Scientist: The target is bacterial thioredoxin: MASPNVIEFSETNFSQEVASGTLVVADFWAPWCGPCRQLSPVIDKIADQYAGKVKVGKVNVDENMELATKYDVATIPRIMLFKGNDQPIFLHVGTIDPTSLTKVIDQNI

The starting nanobody, numbered sequentially along its chain, is: QLQLVESGGGLVQAGGSMRLSCAASRNSEIHTAGWHRQAPGKQRELVAKIVGDRTTYADSVKGRFTISRDNTKNTVYLQMNSLKVEDTAVYYCAALTRDDFRFYWGQGTQVTVSS

The two are predicted to dock like this:
């Protein structure tokens, strides 16, 4: 991980993290996916900007295929927001710029 | 629209061998593929996966099963040797394709191992 504030989400910790009550930003990605790698700096910036306020992390879909299936992640990259339960409150398909993502996060804190 | 089609399942005696195939319905760049299985009354579990050139196996099948890929045929294989009754399950193929960054799942093929 480029930023220490980016959480590595997996099948072992995801349910606990999304149920915590703190807003979660989850980036579903794969290392070989070019658009996903282009999104990584945005995720790093957001994780640093919201450290201590929002949980920002990534789900590597190569390693977590069942989790990707549970949330109907048909394509990557894909960003989902969660707050307090395992149903996402926001979905974005593809890359997103930091300003647009910040706006959505601020609306849901 | 890509479809994954599993074949090769059926009935086999314990100690025997069987090879499953998972063929893509069109030419595609499969980067990540996996075989999962679901036995009656159990949760679906990953059996084997291939990510680029790296293979990974569940402990329960390590040394008995081999996943492989033939990109010229757009096909992923699971060679199953020394089969046990507990290997009885529906086996599902899944693939993540590089050309559209999309997941696909097959409909499953039944493997039944009799003693």
């Amino acid at each position: 991980m480029a930023s220490p504030n980016v959480i590595e989400f997996s099948e072992t910790n995801f349910s606990q993290e999304v149920a915590s009550g703190t807003l979660v930003v989850a980036d579903f990605w794969a290392p070989w996916c070019g658009p996903c790698r282009q999104l990584s700096p945005v995720i790093d910036k957001i994780a640093d900007q919201y450290a201590g306020k929002v949980k920002v992390g990534k789900v590597n879909v190569d390693e977590n295929m069942e989790l990707a299936t549970k949330y109907d992640v048909a394509t990557i990259p894909r960003i989902m927001l969660f707050k307090g339960n395992d149903q996402p409150i926001f979905l974005h398909v593809g890359t997103i710029d930091p300003t647009s993502l910040t706006k959505v996060i601020d609306q849901n804190i | 629209q890509l479809q994954l089609v599993e074949s090769g399942g059926g009935l086999v005696q314990a100690g025997g061998s069987m090879r499953l195939s998972c063929a893509a319905s069109r030419n595609s760049e499969i980067h990540t593929a996996g075989w999962h299985r679901q036995a009656p009354g159990k949760q679906r579990e990953l059996v084997a996966k291939i990510v680029g050139d790296r293979t990974t196996y569940a402990d329960s099948v390590k040394g008995r099963f081999t996943i492989s890929r033939d990109n010229t045929k757009n096909t992923v294989y699971l060679q199953m040797n020394s089969l046990k009754v507990e290997d009885t399950a529906v086996y599902y193929c899944a693939a993540l394709t590089r050309d559209d960054f999309r997941f696909y799942w097959g409909q499953g093929t039944q493997v039944t191992v009799s003693s």

Colleague: All structures and outcomes here are computed, not measured.

Scientist: What does His31→Leu + Val51→Asn do to the binder?

Colleague: It is predicted to impair binding severely. His31 in CDR1 hydrogen-bonds to and rests against the target's Trp32, while Val51 in CDR2 touches the target's Asp62. The mutant cannot be placed reliably. Leucine's side chain cannot make that hydrogen bond, but either mutation could be responsible.

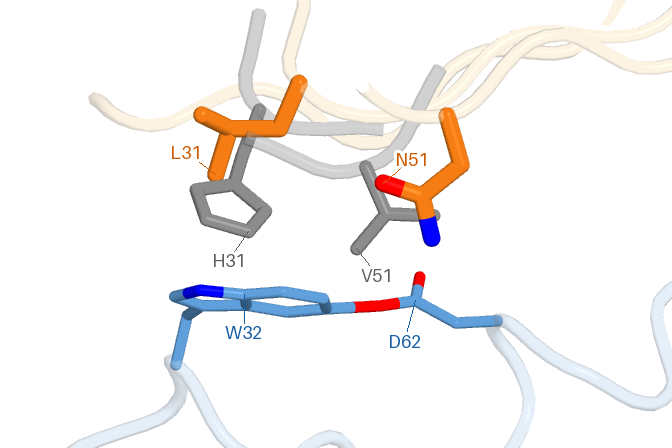
His31→Leu + Val51→Asn is shown with old side chains in gray, new ones in orange, and target Trp32 and Asp62 in blue. Throughout, dashed lines are the polar contacts of just the one model drawn; the text counts only contacts that most of the models share.

Scientist: What about Thr32→Asn + Phe101→Leu?

Colleague: The modelled interface deteriorates sharply. Thr32 in CDR1 hydrogen-bonds to target Asp62. Phe101 in CDR3 lies against target Trp32, Cys33, Pro35 and Ile76, and pairs backbone to backbone with Ile76. Altered hydrogen-bond geometry and a smaller packing surface might both hurt, but no dependable complex emerges to show it.

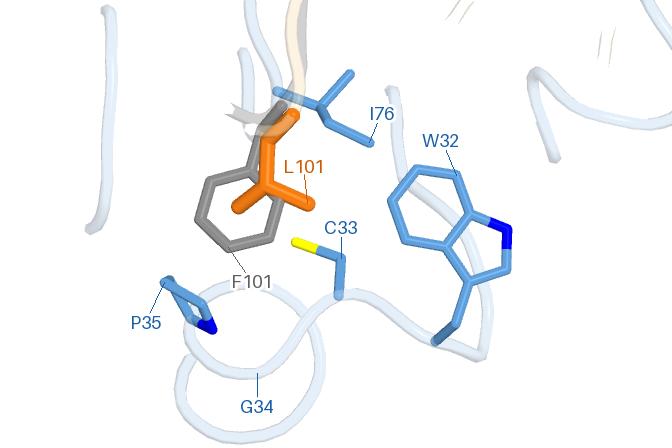
Phe101→Leu is shown with target Trp32, Cys33, Pro35 and Ile76.

Scientist: And Thr32→Val alone?

Colleague: It underperforms the starting design in silico. Valine has roughly threonine's shape, with a methyl replacing the hydroxyl. It still touches target Asp62 and gains contact with Met65, but the hydrogen bond to Asp62 goes, as does the one from binder His31 to target Trp32. The added packing apparently fails to repay those losses.

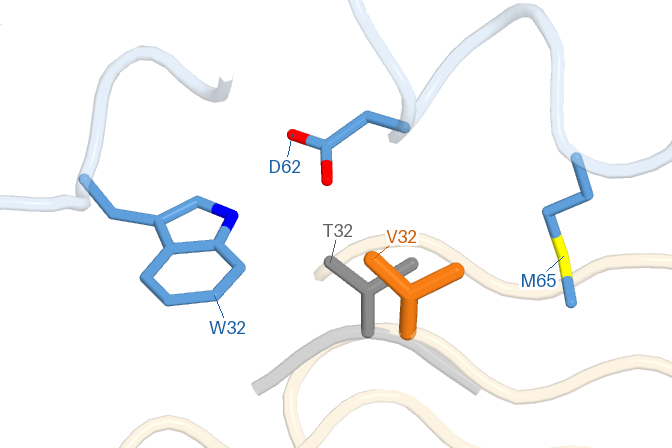
Thr32→Val appears beside target Trp32, Asp62 and Met65.

Scientist: How does Arg98→Ile + Phe103→Trp fare in CDR3?

Colleague: The pair is computed to be unfavorable. Arg98 leans on target Trp32. Phe103 sits against target Val61, Met65 and Ala68, with a backbone hydrogen bond to Ala74. Tryptophan may be too bulky for that hydrophobic patch, but the mutant's placement is uncertain and the mutations are not separated.

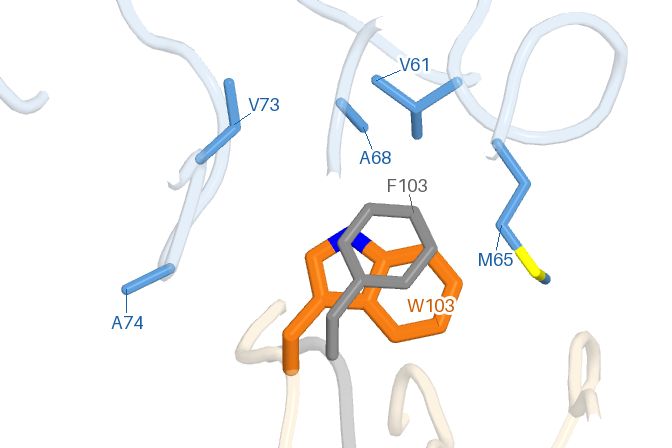
Phe103→Trp is drawn with target Val61, Met65, Ala68 and Ala74.

Scientist: What happens with Lys49→Arg in CDR2?

Colleague: The modelled interface improves, and this design becomes the running best. Lysine hydrogen-bonds to the backbone of target Asp62 and forms a salt bridge with Glu63. Arginine keeps the backbone bond and trades the bridge for packing against Glu63 and Met65, which its broad, flat guanidinium group may suit. Elsewhere, binder Thr32 reaches target Met65, and framework Arg44 gains a salt bridge to target Glu66.

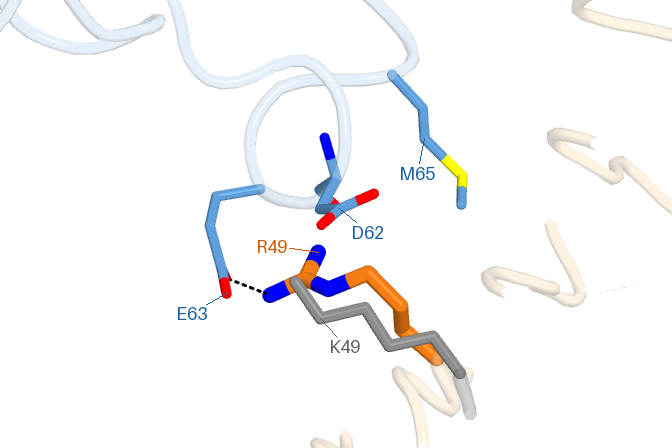
Lys49→Arg is shown with target Asp62, Glu63 and Met65.

Scientist: With Arg49 carried forward, what does Phe101→Arg do?

Colleague: Predicted binding is essentially unchanged, so the running best keeps phenylalanine. Arginine covers the same target residues, Trp32, Cys33 and Pro35, retains the backbone pairing with Ile76, and adds a hydrogen bond to that residue's backbone. An aromatic ring therefore seems dispensable here.

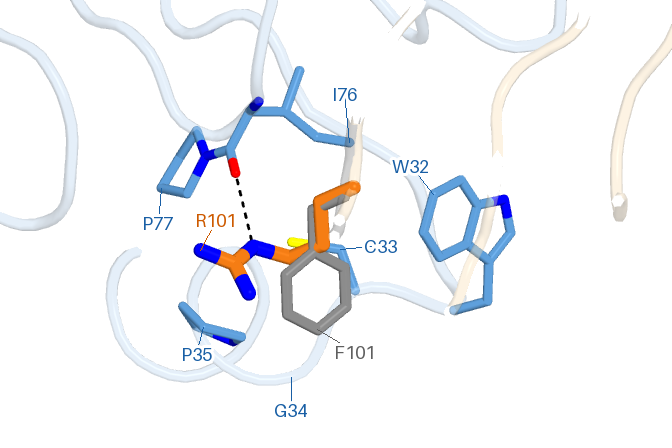
Phe101→Arg appears with target Trp32, Cys33, Pro35 and Ile76.

Scientist: And Thr32→Val on this Arg49 background?

Colleague: It is strongly disfavored by the calculation. Threonine here touches target Asp62 and Met65 and hydrogen-bonds to Asp62, while the valine design has no trustworthy bound arrangement. Since threonine already reaches Met65, valine may be giving up the hydroxyl with nothing to offer in return.

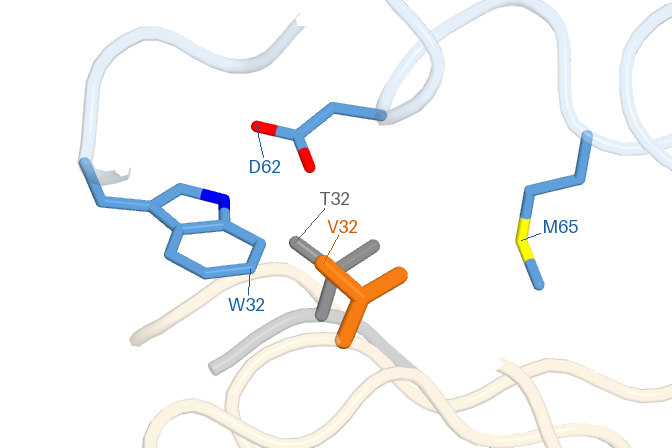
Thr32→Val is drawn near target Trp32, Asp62 and Met65.

Scientist: What comes of Val51→Leu?

Colleague: It underperforms the running best by a wide margin in silico. Valine rests against target Asp62, and with leucine the binder's position becomes uncertain. The longer side chain may fit poorly among its present neighbors, but the contacts do not explain so large an effect.

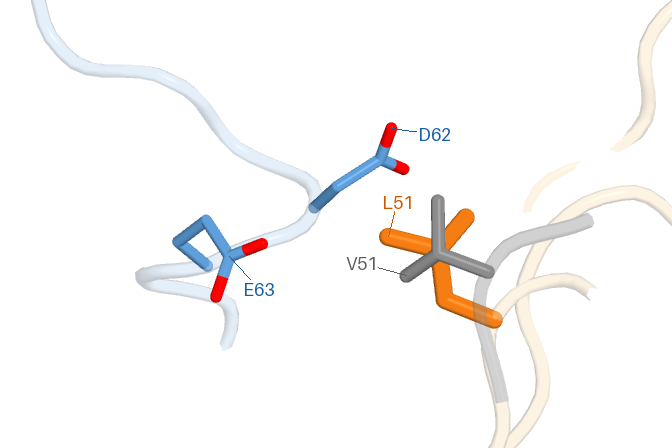
Val51→Leu is shown beside target Asp62 and Glu63.

Scientist: How about Thr32→Val + Phe101→Arg?

Colleague: Together they are predicted to impair binding. Arg101 again adds its bond to the backbone of target Ile76, while Val32 keeps the packing but loses the hydrogen bond to target Asp62. Contacts also shift around target Glu66: binder His36 and Arg44 let go, Leu46 moves against it, and Arg49 forms a salt bridge to it while bonding to target Glu63's backbone. As Phe101→Arg alone is neutral, valine is the likelier cause.

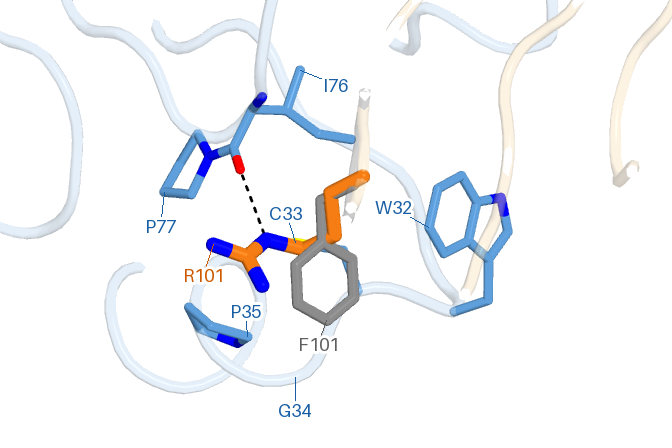
Phe101→Arg is drawn among target Trp32, Cys33, Pro35 and Ile76.

Scientist: What does Thr32→Arg + Leu96→Ile give?

Colleague: The modelled interface deteriorates greatly, leaving no credible complex. A long arginine replaces the small threonine beside target Asp62 and Met65, and isoleucine changes the branching where Leu96 in CDR3 meets target Trp32. Crowding is plausible at either site.

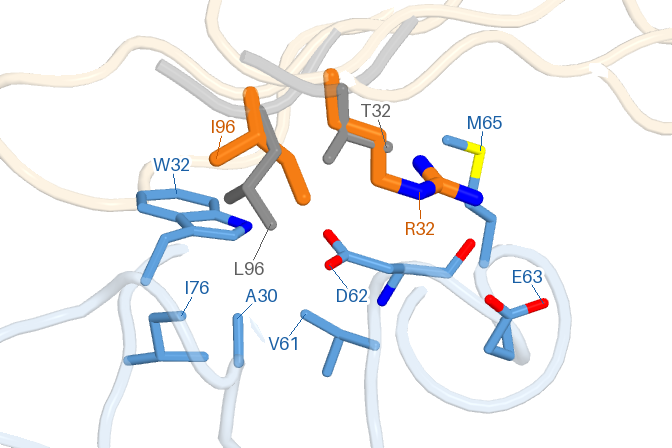
Thr32→Arg + Leu96→Ile is laid onto the earlier design's pose, with target Trp32, Asp62 and Met65.

Scientist: And Thr32→Arg + Phe101→Ile?

Colleague: That is computed to be highly unfavorable. It removes the hydroxyl that bonds to target Asp62, along with the ring covering target Trp32, Cys33 and Pro35. Isoleucine may lack the reach of phenylalanine or arginine, though the model is too uncertain to show new contacts or divide the blame.

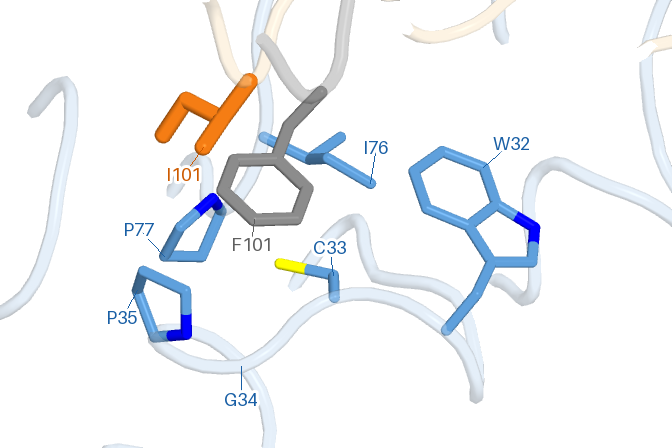
Phe101→Ile appears with target Trp32, Cys33, Pro35 and Ile76.

Scientist: What about His31→Ser + Phe101→Arg?

Colleague: This design greatly outperforms the running best in silico and replaces it. Ser31 keeps histidine's hydrogen bond and packing with target Trp32 and also bonds to Asp62. Arg101 keeps phenylalanine's contacts and adds its bond to target Ile76's backbone. Binder Thr32 gives up its Asp62 hydrogen bond and its Met65 contact. In the framework, His36 switches its hydrogen bond from target Glu66 to Thr69, and Leu46 meets Glu66. Since Phe101→Arg alone changes little, the small serine probably drives the gain, possibly in cooperation with arginine.

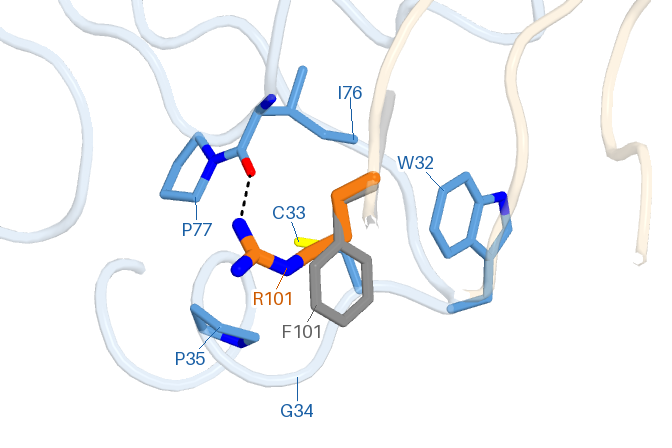
Phe101→Arg is shown alongside target Trp32, Cys33, Pro35 and Ile76.

Scientist: The binder now carries Ser31, Arg49 and Arg101. What does Arg54→Asn + Arg98→Asn do?

Colleague: It is predicted to impair binding heavily. Arg54 in CDR2 forms a salt bridge with target Glu63, and Arg98 lies along target Trp32. Short, neutral asparagine cannot form the bridge and may not reach the ring. The mutant has no settled placement, and which loss matters more is unclear.

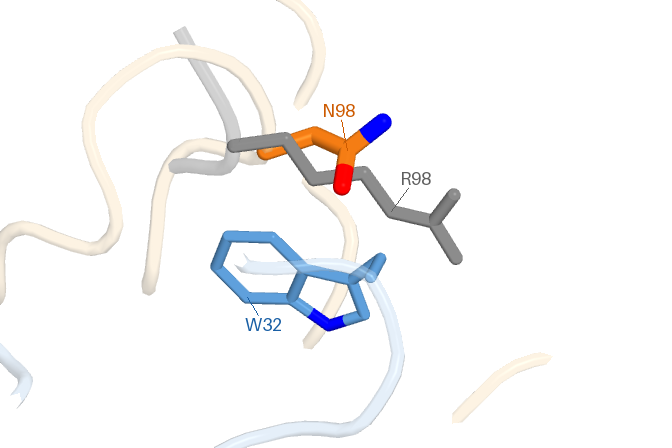
Arg98→Asn is laid onto the earlier design's pose beside target Trp32.

Scientist: And Thr97→Ser + Arg102→Trp in CDR3?

Colleague: The pair is strongly disfavored by the calculation. Binder residue 97 only grazes target Trp32 either way. Arg102 contacts target Thr75, and tryptophan keeps that contact while adding Ala74. These contacts do not account for the drop.

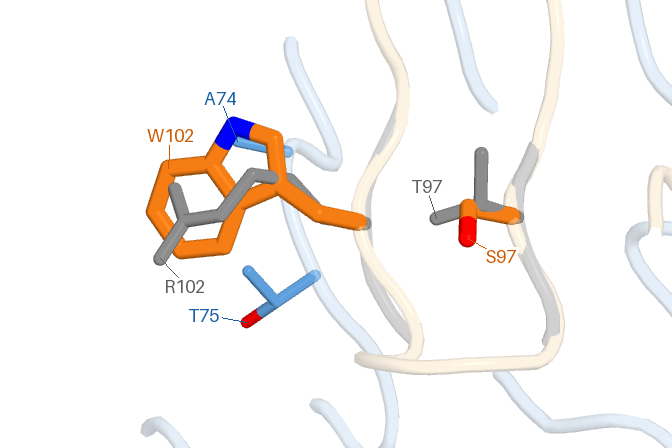
Thr97→Ser + Arg102→Trp is drawn with target Ala74 and Thr75.

Scientist: How does Ala33→Ile + Val51→Asn turn out?

Colleague: The modelled interface deteriorates markedly. Ala33 in CDR1 just brushes target Met65, and isoleucine makes no consistent target contact. Val51's packing against target Asp62 gives way to asparagine's glancing contact with Asp62 and Glu63. Position 51 may prefer a nonpolar side chain, though asparagine there always comes with another mutation.

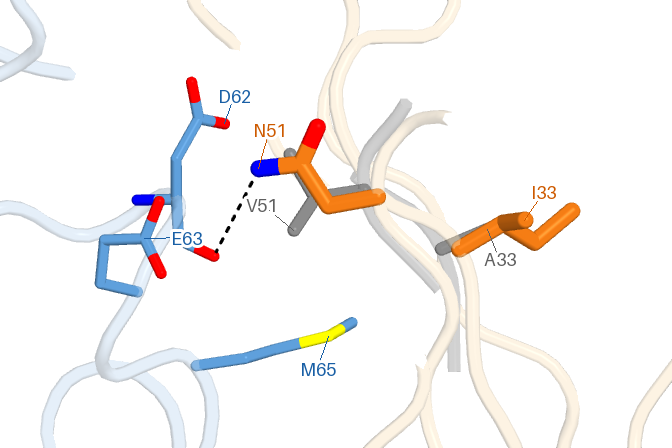
Ala33→Ile + Val51→Asn appears with target Asp62, Glu63 and Met65.

Scientist: What does Thr32→Arg do by itself?

Colleague: It is computed to be very unfavorable. Threonine now simply rests against target Asp62, and the arginine design yields no reliable complex. Although arginine's charge complements aspartate, the likely reading is that this position has room only for a compact side chain.

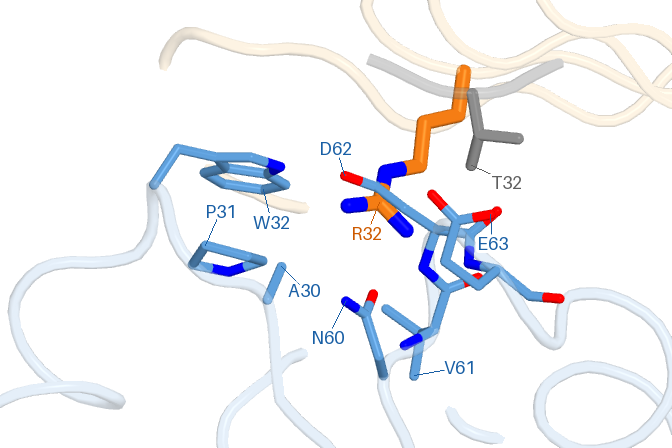
Thr32→Arg is laid onto the earlier design's pose, with target Trp32, Val61, Asp62 and Glu63.

Scientist: What about Ala33→Phe + Arg101→Trp?

Colleague: It underperforms badly in silico. Phe33, like alanine, hardly reaches target Met65. Trp101 still covers target Trp32, Cys33 and Pro35 and pairs with Ile76's backbone, but lacks arginine's extra hydrogen bond. Binder Ser31 loses its bond to target Trp32, while Thr32 swaps packing for a hydrogen bond with target Asp62. Either bulky ring might be disturbing how CDR1 sits.

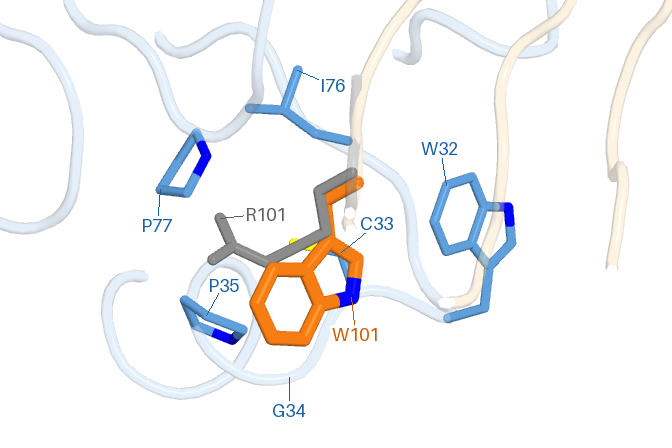
Arg101→Trp is shown with target Trp32, Cys33, Pro35 and Ile76.

Scientist: And Arg98→Met + Phe103→Gly?

Colleague: These are predicted to impair binding drastically, and the binder sits differently. Arg98's contact with target Trp32 gives way to a faint one between Met98 and target Leu91. Residue 103 leaves target Val61, Met65 and Ala68, and its backbone pairs with Ile89 instead of Ala74. Glycine has no side chain to fill that patch, suggesting that the phenyl ring helps anchor the binder, although Met98 may contribute to the shift.

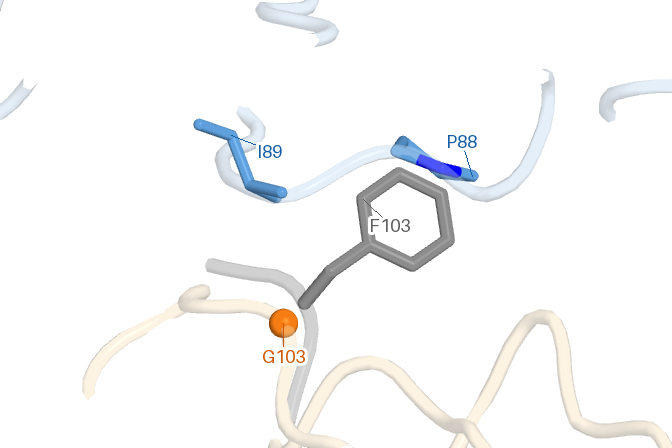
Phe103→Gly is shown with the old binder laid onto the new pose, near target Pro88 and Ile89.

Scientist: What happens with Thr32→Val + Val51→Leu?

Colleague: The pair is favored by the calculation and joins the running best. Val32 keeps threonine's contact with target Asp62 and adds Met65, while Leu51 rests against Asp62 as valine does. Each mutation alone is disfavored in the earlier His31 designs. Here, Ser31 supplies the hydrogen bond to Asp62 and Thr32 no longer does, so valine plausibly adds packing without that cost. Leucine's contacts do not explain why it is now tolerated, and neither mutation can take sole credit.

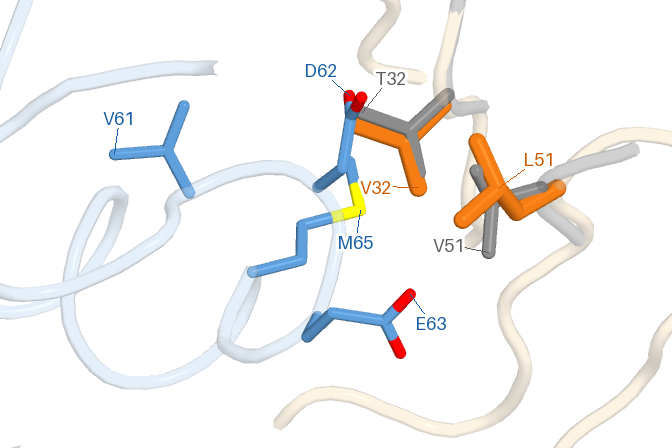
Thr32→Val + Val51→Leu is drawn with target Val61, Asp62, Glu63 and Met65.

Scientist: Which design is best overall?

Colleague: That one, with His31→Ser + Thr32→Val + Lys49→Arg + Val51→Leu + Phe101→Arg. It far outperforms the starting design in silico, and its interface is modelled with confidence. Its sequence is: QLQLVESGGGLVQAGGSMRLSCAASRNSEISVAGWHRQAPGKQRELVARILGDRTTYADSVKGRFTISRDNTKNTVYLQMNSLKVEDTAVYYCAALTRDDRRFYWGQGTQVTVSS

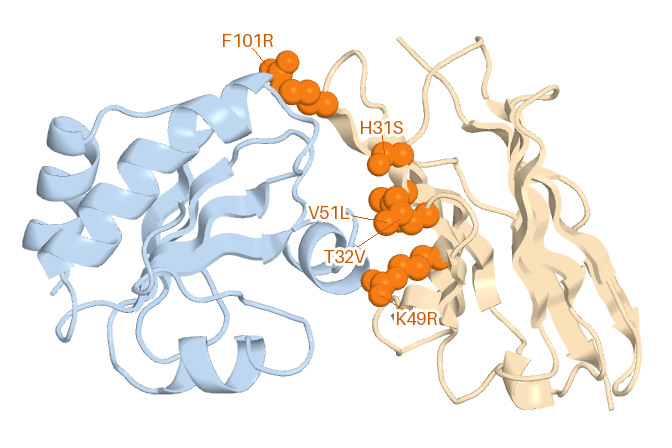
The whole final complex shows the target in pale blue, the binder in pale orange, and side chains that differ from the start as orange spheres.

Scientist: So what does this target want from a binder?

Colleague: The predictions favor a CDR3 whose backbone pairs with target Ile76 and Ala74 through positions 101 and 103. Phe103 covers the hydrophobic patch of target Val61, Met65 and Ala68. Arginine or phenylalanine at 101 spans target Trp32, Cys33 and Pro35, with binder Leu96 and Arg98 also against Trp32, and Arg102 against target Thr75.

Around target Asp62, they favor a small hydrogen-bonding side chain in CDR1, best supplied here by Ser31. With that in place, nonpolar Val32 and Leu51 are favored together. Binder Arg49 and Arg54 engage target Glu63, while framework His36, Arg44, Leu46 and Trp105 extend the interface across target Met65, Glu66, Thr69 and Asp72.

They disfavor arginine at binder position 32, and removing its hydroxyl while position 31 is still histidine. On the weaker evidence of paired mutations, they also argue against bulk at 33, leucine at 31, asparagine at 32 or 51, leucine, isoleucine or tryptophan at 101, and replacing Arg54, Arg98, Arg102 or Phe103.